# A Minibinder Against the Regulatory Protein PadR

The starting design was a 70-residue minibinder that rested two helices against PadR, a PadR family transcriptional regulator from Bacillota.

Target sequence: MEESQLLKGILEGCVLAIIAAGETYGYEIISVLADYGFNDIQDGTLYPVLTRLEKRDLIVCRIGKSPYGPKRKYFRISEEGKAYLEQFKKTYLDITERANSIILGDGEKHEKKSD

Starting design: SPPASPAEVLARRRALREEGERAYVAFLERYERLGGKSPRFARLLREFARALERADFRAAERYKRELEAL

Folding the sequences together gives this model.
């Protein structure tokens, strides 16, 4: 299975969580995702995510200055974004726990074996 | 890589970027003091700035070392 298909549902949450941790910009977000092992996230994948988050007022941007080149678009999380992220975390944990029970089976859980 | 929170990762990356930007300004001032005529110096300045913008601090360090050697 392609990682991109499985990631499709969670990338938005990861990006929002990175922005919640501190004001940042597009190339830095890509680099942080790579620090966590998501090495194939490119501008063409990231920009639609950022656009959606901004249009939904979950993040806000400002234009920052650079001593050496084009101005840089910085993103910070909004109050609406913080609330959305907290709900996303709850939903993510709930769904992944349920999915793990099906996909991975019982794991380390054991039924009582004695009568 | 060591386990780190996103906040710690961002703080470290901000520190690296700010350090690099200070070095860039210093190299640019040196380039201008020397007349601003070396194509190699100018090319390295552009590559250094590009690396910093892209948060590619390994490449930025390589260009910084080349600039220091001029």
């Amino acid at each position: 299975m392609e990682e991109s298909q499985l990631l499709k549902g969670i990338l938005e949450g990861c990006v929002l969580a990175i922005i919640a941790a501190g004001e940042t910009y597009g190339y830095e977000i890509i680099s942080v995702l790579a620090d966590y092992g998501f090495n194939d996230i490119q501008d063409g994948t990231l920009y639609p995510v950022l656009t959606r988050l901004e249009k939904r007022d979950l993040i806000v941007c400002r234009i920052g200055k650079s001593p050496y080149g084009p101005k840089r678009k910085y993103f910070r999380i909004s109050e609406e974004g913080k609330a959305y992220l907290e709900q996303f975390k709850k939903t993510y944990l709930d769904i992944t726990e349920r999915a793990n029970s099906i996909i991975l089976g019982d794991g380390e859980k054991h039924e009582k074996k004695s009568d | 890589s060591p386990p780190a929170s996103p906040a710690e990762v961002l703080a470290r990356r901000r520190a690296l970027r700010e350090e690099g930007e200070r070095a860039y300004v210093a190299f640019l001032e040196r380039y201008e003091r020397l007349g601003g005529k070396s194509p190699r110096f100018a090319r390295l300045l552009r590559e250094f700035a590009r690396a910093l913008e892209r948060a590619d601090f390994r490449a930025a360090e390589r260009y910084k070392r080349e600039l220091e050697a001029l």

The binder's Ala4, Pro6, Val9 and Arg13 followed the target helix bearing Glu28, Ser31, Val32, Asp35 and Tyr36, while its Leu10 lay near the target's Ala21 and Gly22. Farther along, the binder's Glu21, Tyr24, Ala49 and Leu52 gathered around Tyr68 in a target loop, and its Glu53 and Arg54 met the target's Tyr27.

All structures and outcomes here were computed rather than measured, each effect coming from a comparison of predicted interfaces. Every step began from the best design so far and was judged against it.

## 1. p.Arg13Pro

The interaction between the target and the p.Arg13Pro variant was predicted to suffer severely. In the binder's first helix, Arg13 had lain against the target's Glu28 and Ser31 and formed a salt bridge with its Asp35. With proline, no reliable binding arrangement emerged. Proline cannot supply that bridge and lacks the backbone hydrogen a helix needs, so it probably harmed both contact and structure. It was discarded.

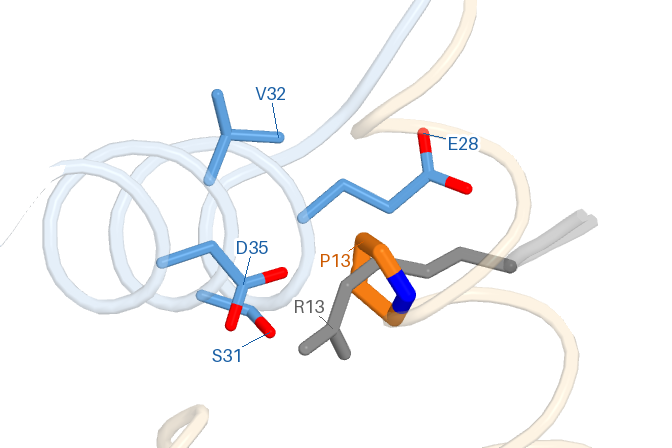
The p.Arg13Pro site, with the old side chain gray, the new one orange and target residues Glu28, Ser31, Val32 and Asp35 blue. Only one of the repeated predictions is pictured each time, with dashes for its possible hydrogen bonds; the text follows the consensus of the predictions, so the two can differ.

## 2. p.Glu21Tyr + p.Arg54Leu

The model indicated that p.Glu21Tyr + p.Arg54Leu weakened the interface. Tyrosine in the first helix still touched the target's Tyr68, but gave up glutamate's hydrogen bond to it, contact with Pro67 and salt bridge with Arg72. Leucine in the second helix likewise met the target's Tyr27 without arginine's hydrogen bond. Either loss of polar pairing could have been responsible, and neither mutation was kept.

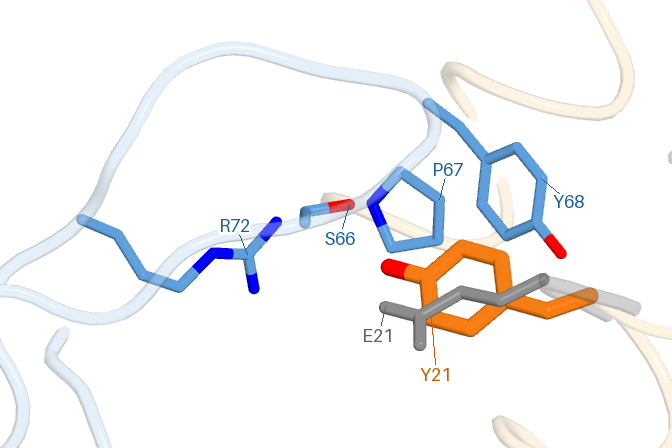
The p.Glu21Tyr mutation beside the target's Pro67, Tyr68 and Arg72.

## 3. p.Leu52Met

The p.Leu52Met variant was predicted to bind about as well as the starting design. Methionine took over leucine's place between the second helix and the target's Tyr68, and the binder's Glu21 now bonded to that tyrosine through its backbone. A flexible hydrophobic residue of similar size seemed acceptable, but it offered no advantage, so leucine stayed.

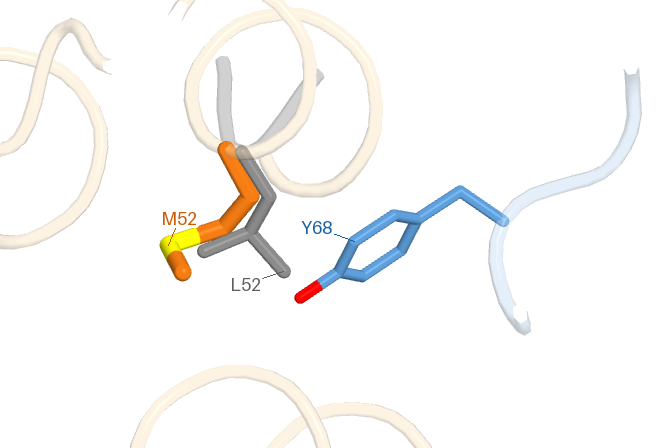
The p.Leu52Met mutation next to the target's Tyr68.

## 4. p.Leu10Tyr

The computed interaction suffered with p.Leu10Tyr. Leucine had reached from the first helix to the target's Ile18, Ala21, Gly22 and Glu28. Tyrosine retained Ala21 and Gly22 and hydrogen-bonded to the target backbone at Glu23, while the binder's Pro6 parted from the target's Tyr36. The long, flat side chain apparently fitted less well than a branched one, and it was rejected.

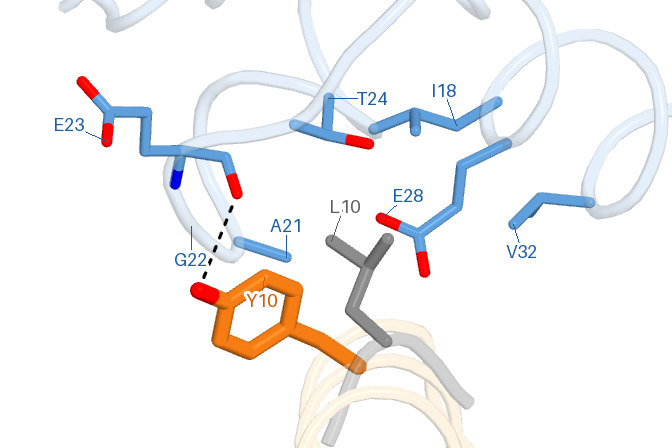
The p.Leu10Tyr mutation among the target's Ile18, Ala21, Gly22, Glu23 and Glu28.

## 5. p.Leu10Glu + p.Arg13Tyr

According to the model, p.Leu10Glu + p.Arg13Tyr greatly weakened the interface. The binder could no longer be placed with confidence. The pair put a negative charge where leucine had met the target's Ile18 and acidic Glu28, and removed the salt bridge to its Asp35. Burying that charge was plausibly costly, but this step could not separate the mutations. The variant was dropped.

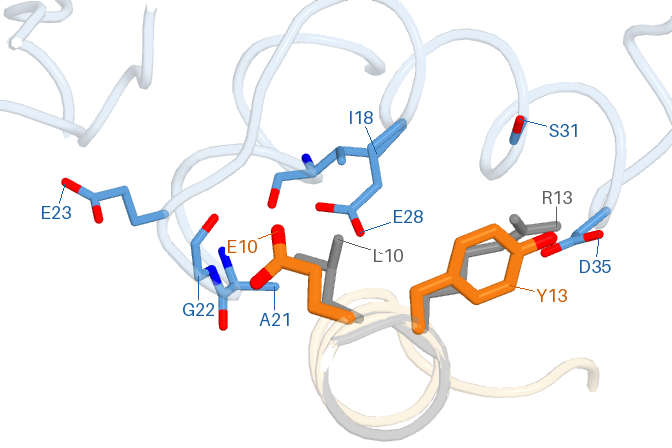
The p.Leu10Glu + p.Arg13Tyr variant laid onto the earlier pose, near the target's Ile18, Glu28, Ser31 and Asp35.

## 6. p.Ala4Ile + p.Ala55Lys

The p.Ala4Ile + p.Ala55Lys variant was predicted to bind far worse, and it yielded no dependable complex. Both positions lay in binder loops. Ala4 had bonded through its backbone to the target's Tyr36, and Ala55 had only grazed the target's Tyr25, Tyr27, Glu28 and Ser31. A long, charged lysine may have been hard to accommodate, or isoleucine may have disturbed its loop. Both alanines stayed.

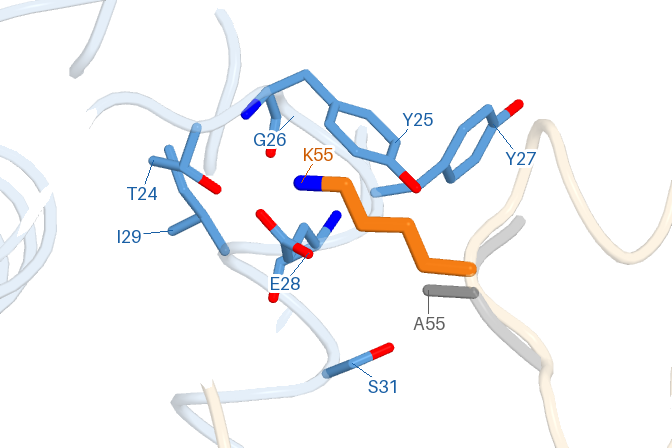
The p.Ala55Lys mutation laid onto the earlier pose, with the target's Tyr25, Tyr27, Glu28 and Ser31.

## 7. p.Val9Phe + p.Tyr24Ile

The modelled interaction deteriorated with p.Val9Phe + p.Tyr24Ile, both in the first helix. Phenylalanine extended valine's contact with the target's Val32 to Asp35 and Tyr36. Isoleucine still met the target's Tyr68, but that residue lost its hydrogen bond with the binder's Glu21 and its contact with the binder's Ala49. A looser hold on the target loop may have outweighed any gain, although neither mutation was isolated. Neither was retained.

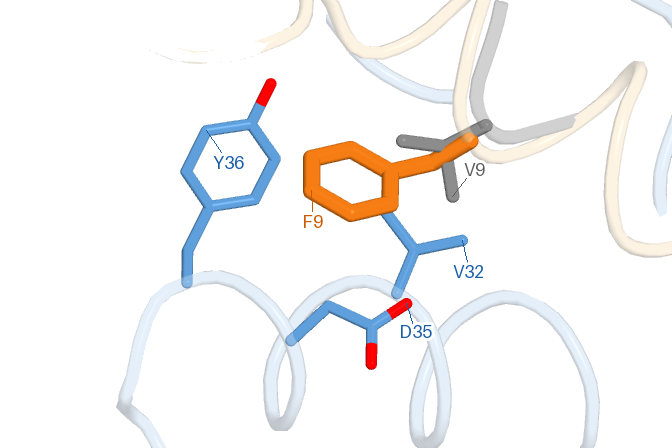
The p.Val9Phe mutation facing the target's Val32, Asp35 and Tyr36.

## 8. p.Ala55Tyr

In the model, p.Ala55Tyr left the interface about as strong as before. Where alanine had hardly reached the target, tyrosine leaned on its Tyr27, Glu28 and Ser31 and hydrogen-bonded to Glu28. However, the binder's Leu10 withdrew from the target's Ile18 and Gly22, and the binder's Arg13 no longer pressed against the target's Ser31. Gains and losses appeared to cancel, and the starting design stood.

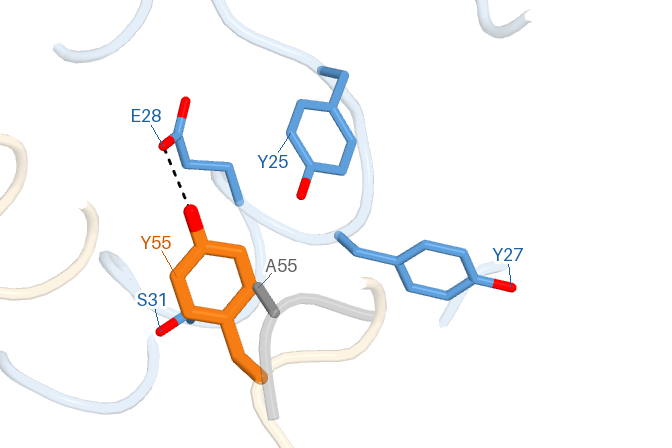
The p.Ala55Tyr mutation with the target's Tyr25, Tyr27, Glu28 and Ser31.

## 9. p.Arg14Pro + p.Ala49Leu

The p.Arg14Pro + p.Ala49Leu variant was expected to bind much worse, and its position on the target was uncertain. The binder's Arg14 had only skimmed the target's Glu23 and Glu28, but proline there could have distorted the first helix. In the second helix, Ala49 already touched the target's Tyr68, so leucine may have crowded the ring. Either could explain the result, and both were discarded.

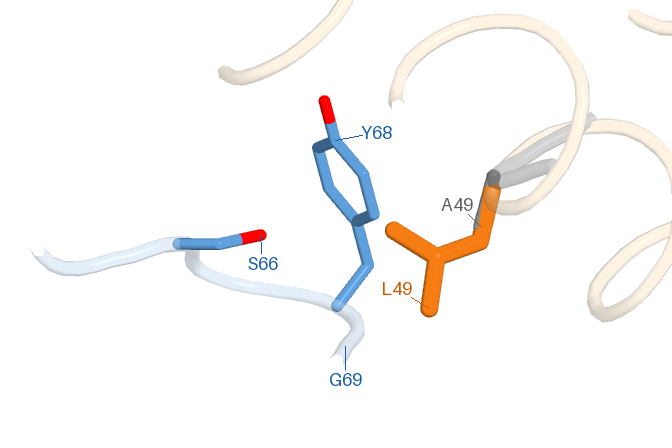
The p.Ala49Leu mutation laid onto the earlier pose, beside the target's Ser66, Tyr68 and Gly69.

## 10. p.Tyr24Lys

The predicted interaction suffered with p.Tyr24Lys. Tyrosine had rested against the target's Tyr68, which lysine scarcely reached. That target residue also lost its contact with the binder's Leu52 and its hydrogen bond with the binder's Glu21, suggesting that the aromatic ring had helped organize the cluster. A new salt bridge from the binder's Glu53 to the target's Arg72 did not compensate, and tyrosine stayed.

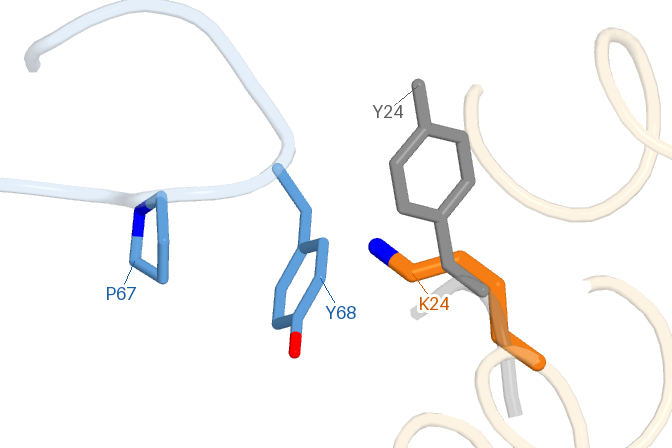
The p.Tyr24Lys mutation near the target's Pro67 and Tyr68.

## 11. p.Val9Ile + p.Ala55Val

The model indicated that p.Val9Ile + p.Ala55Val strengthened the interface. Isoleucine reached the target's Tyr36 as well as Val32, and valine settled against the target's Tyr27, Glu28 and Ser31, which alanine had merely brushed. The binder's Glu53 also gained a salt bridge with the target's Arg72. Modest hydrophobic enlargement probably filled spare room, though each mutation's share was unknown. This variant became the best design so far.

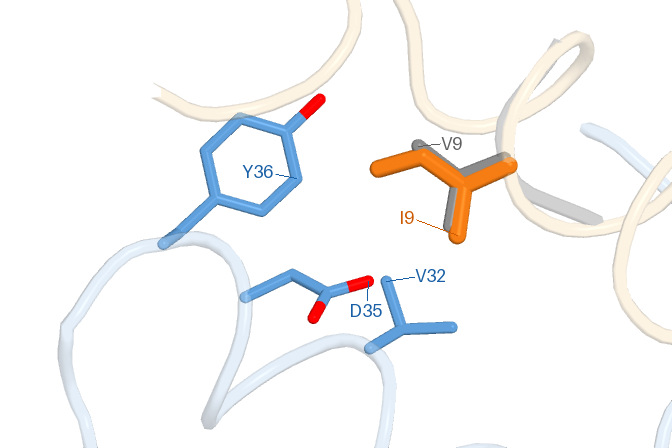
The p.Val9Ile mutation alongside the target's Val32, Asp35 and Tyr36.

## 12. p.Ser5Ile

The p.Ser5Ile variant was predicted to bind worse. Serine and isoleucine, in the binder's opening loop, both made only glancing contact with the target's Tyr36, so the contacts did not explain the decline. Serine was kept.

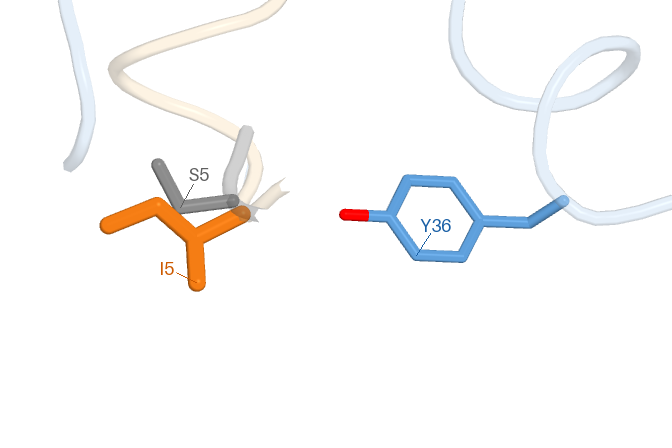
The p.Ser5Ile mutation and the target's Tyr36.

## 13. p.Arg13Tyr

The computed interaction benefited from p.Arg13Tyr. Arginine had touched the target's Glu28, hydrogen-bonded to Ser31 and paired with Asp35. Tyrosine lay across the target's Glu28, Ser31 and Val32, with hydrogen bonds to Asp35 and the backbone of Ser31. A broad ring with a polar tip apparently more than repaid the lost salt bridge, and it was carried forward. This pointed to p.Leu10Glu as the likelier problem in step 5, although the two backgrounds differed.

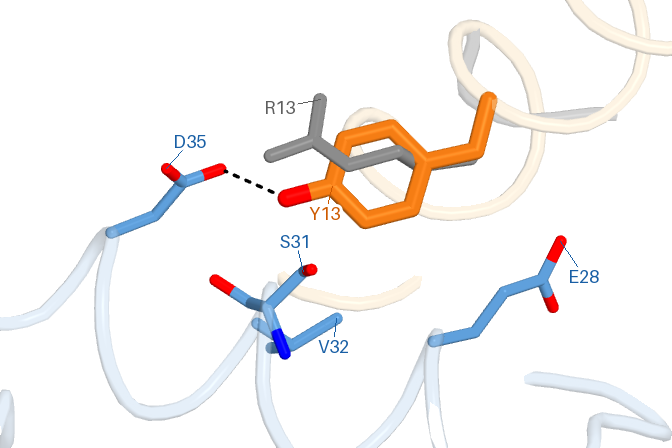
The p.Arg13Tyr mutation against the target's Glu28, Ser31, Val32 and Asp35.

## 14. p.Arg17Met

According to the model, p.Arg17Met weakened the interface. In the binder's first helix, Arg17 had touched the target's Tyr25 and formed a salt bridge with its Glu28, despite lying near its positively charged Arg72. Methionine removed that repulsion but made little contact, and the bridge from the binder's Glu21 to the target's Arg72 disappeared. Although the binder's Arg14 took over the pairing with the target's Glu28, the original charge network seemed more valuable. Arginine stayed.

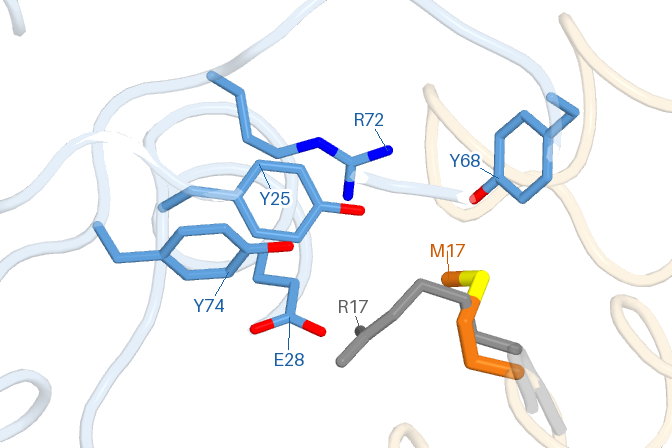
The p.Arg17Met mutation among the target's Tyr25, Glu28, Tyr68 and Arg72.

## 15. p.Ile9Leu

The p.Ile9Leu variant was predicted to bind better. Leucine preserved the contacts with the target's Val32 and Tyr36 and added Asp35, while the binder's Pro6 also reached the target's Val32. Because leucine and isoleucine are isomers, shape was the likely cause: leucine branches farther from the backbone and generally suits a helix better. It joined the best design so far.

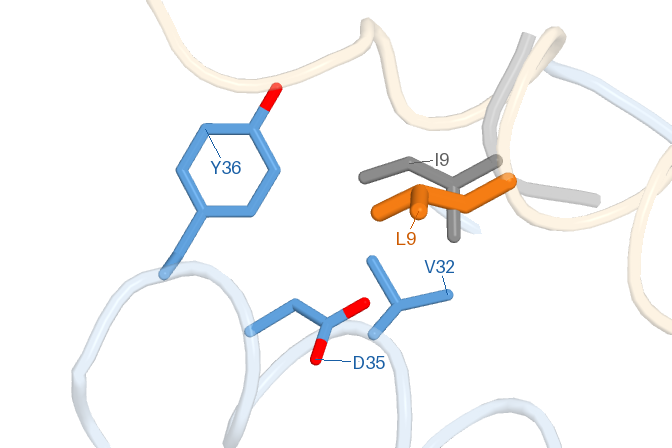
The p.Ile9Leu mutation beside the target's Val32, Asp35 and Tyr36.

## 16. p.Leu52Phe

The modelled interaction suffered with p.Leu52Phe. Phenylalanine still met the target's Tyr68, but the binder's Tyr13 lost its bond to the target backbone at Ser31, and the binder's Arg17 left the target's Tyr25. Since methionine had been tolerated, the bulkier, rigid ring may have shifted the binder's seating. Leucine was retained.

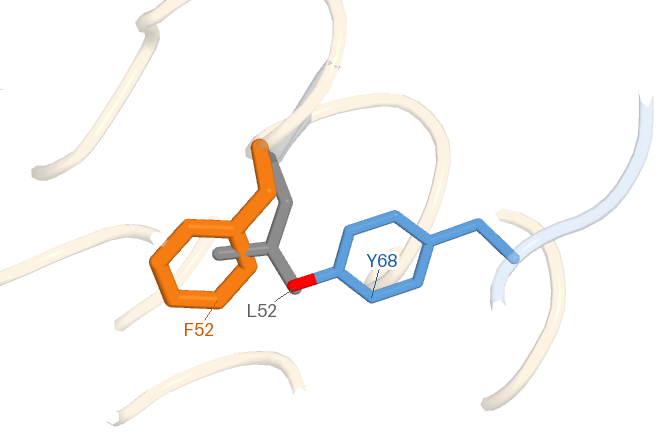
The p.Leu52Phe mutation facing the target's Tyr68.

## 17. p.Val25Ile + p.Val55Tyr

In the model, p.Val25Ile + p.Val55Tyr sharply weakened the interface. Isoleucine in the first helix lost valine's faint contact with the target's Pro67. Tyrosine hydrogen-bonded to the target's Tyr25 and Glu28 but abandoned its Tyr27 and Ser31, and the binder's Glu21 lost its bond to the target's Tyr68. Tyrosine had matched alanine in step 8, so the large decline may have reflected the loss of valine's fit, the changed background or the accompanying isoleucine. The pair was rejected.

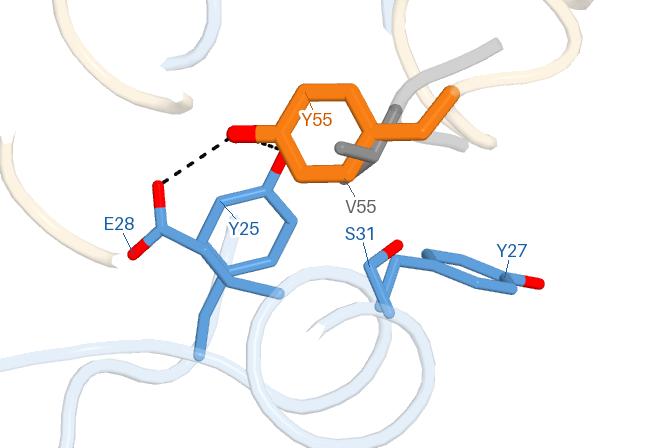
The p.Val55Tyr mutation near the target's Tyr25, Tyr27, Glu28 and Ser31.

## 18. p.Ala4Arg + p.Arg17Ala

The p.Ala4Arg + p.Arg17Ala variant was expected to bind worse. Binder position 4 kept its backbone bond to the target's Tyr36. Alanine at position 17 made a backbone bond to the target's Tyr68 but gave up Tyr25 and Glu28, and the binder's Glu21 again lost its bridge to the target's Arg72. The resemblance to step 14 implicated the loss of Arg17, without clearing the other mutation. Neither was kept.

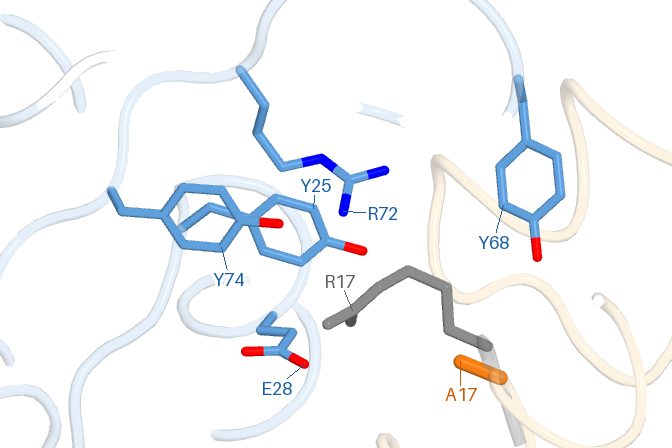
The p.Arg17Ala mutation with the target's Tyr25, Glu28, Tyr68 and Arg72.

## The resulting design

The best design overall came from step 15 and carried p.Val9Leu + p.Arg13Tyr + p.Ala55Val relative to the start. It was predicted to bind far better than the starting design, and its interface was modelled with confidence.

Final sequence: SPPASPAELLARYRALREEGERAYVAFLERYERLGGKSPRFARLLREFARALERVDFRAAERYKRELEAL

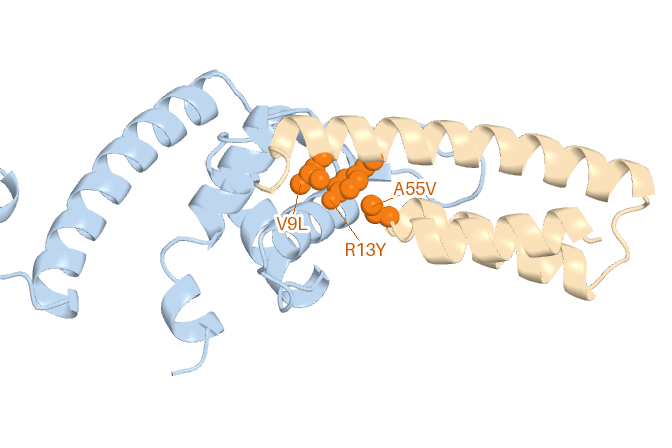
The whole final complex, with the target pale blue, the binder pale orange and the side chains that differ from the start as orange spheres.

## What PadR wants from a binder

Along the target helix from Glu28 to Tyr36, the predictions favored close hydrophobic fit supported by hydrogen bonds. That meant leucines at binder positions 9 and 10, and a tyrosine at 13 able to bond with the target's Ser31 and Asp35. A compact valine at binder position 55 appeared to suit the target's Tyr27, Glu28 and Ser31, though it was never tested alone.

Around the target's Tyr68, they favored keeping the binder's aromatic Tyr24, small Ala49, and leucine or methionine at 52. Charged partners completed the preferred interface: the binder's Arg17 for the target's Glu28, the binder's Glu21 and Glu53 for the target's Arg72, and the binder's Arg54 hydrogen-bonding to the target's Tyr27.

The predictions disfavored variants with proline in the first helix, isoleucine at 5, tyrosine or glutamate at 10, phenylalanine at 52, or uncharged replacements at 17 and 21, although some of these were seen only in pairs. Large residues at 55 brought no benefit, and a bigger side chain's new contacts often came with losses elsewhere on the interface.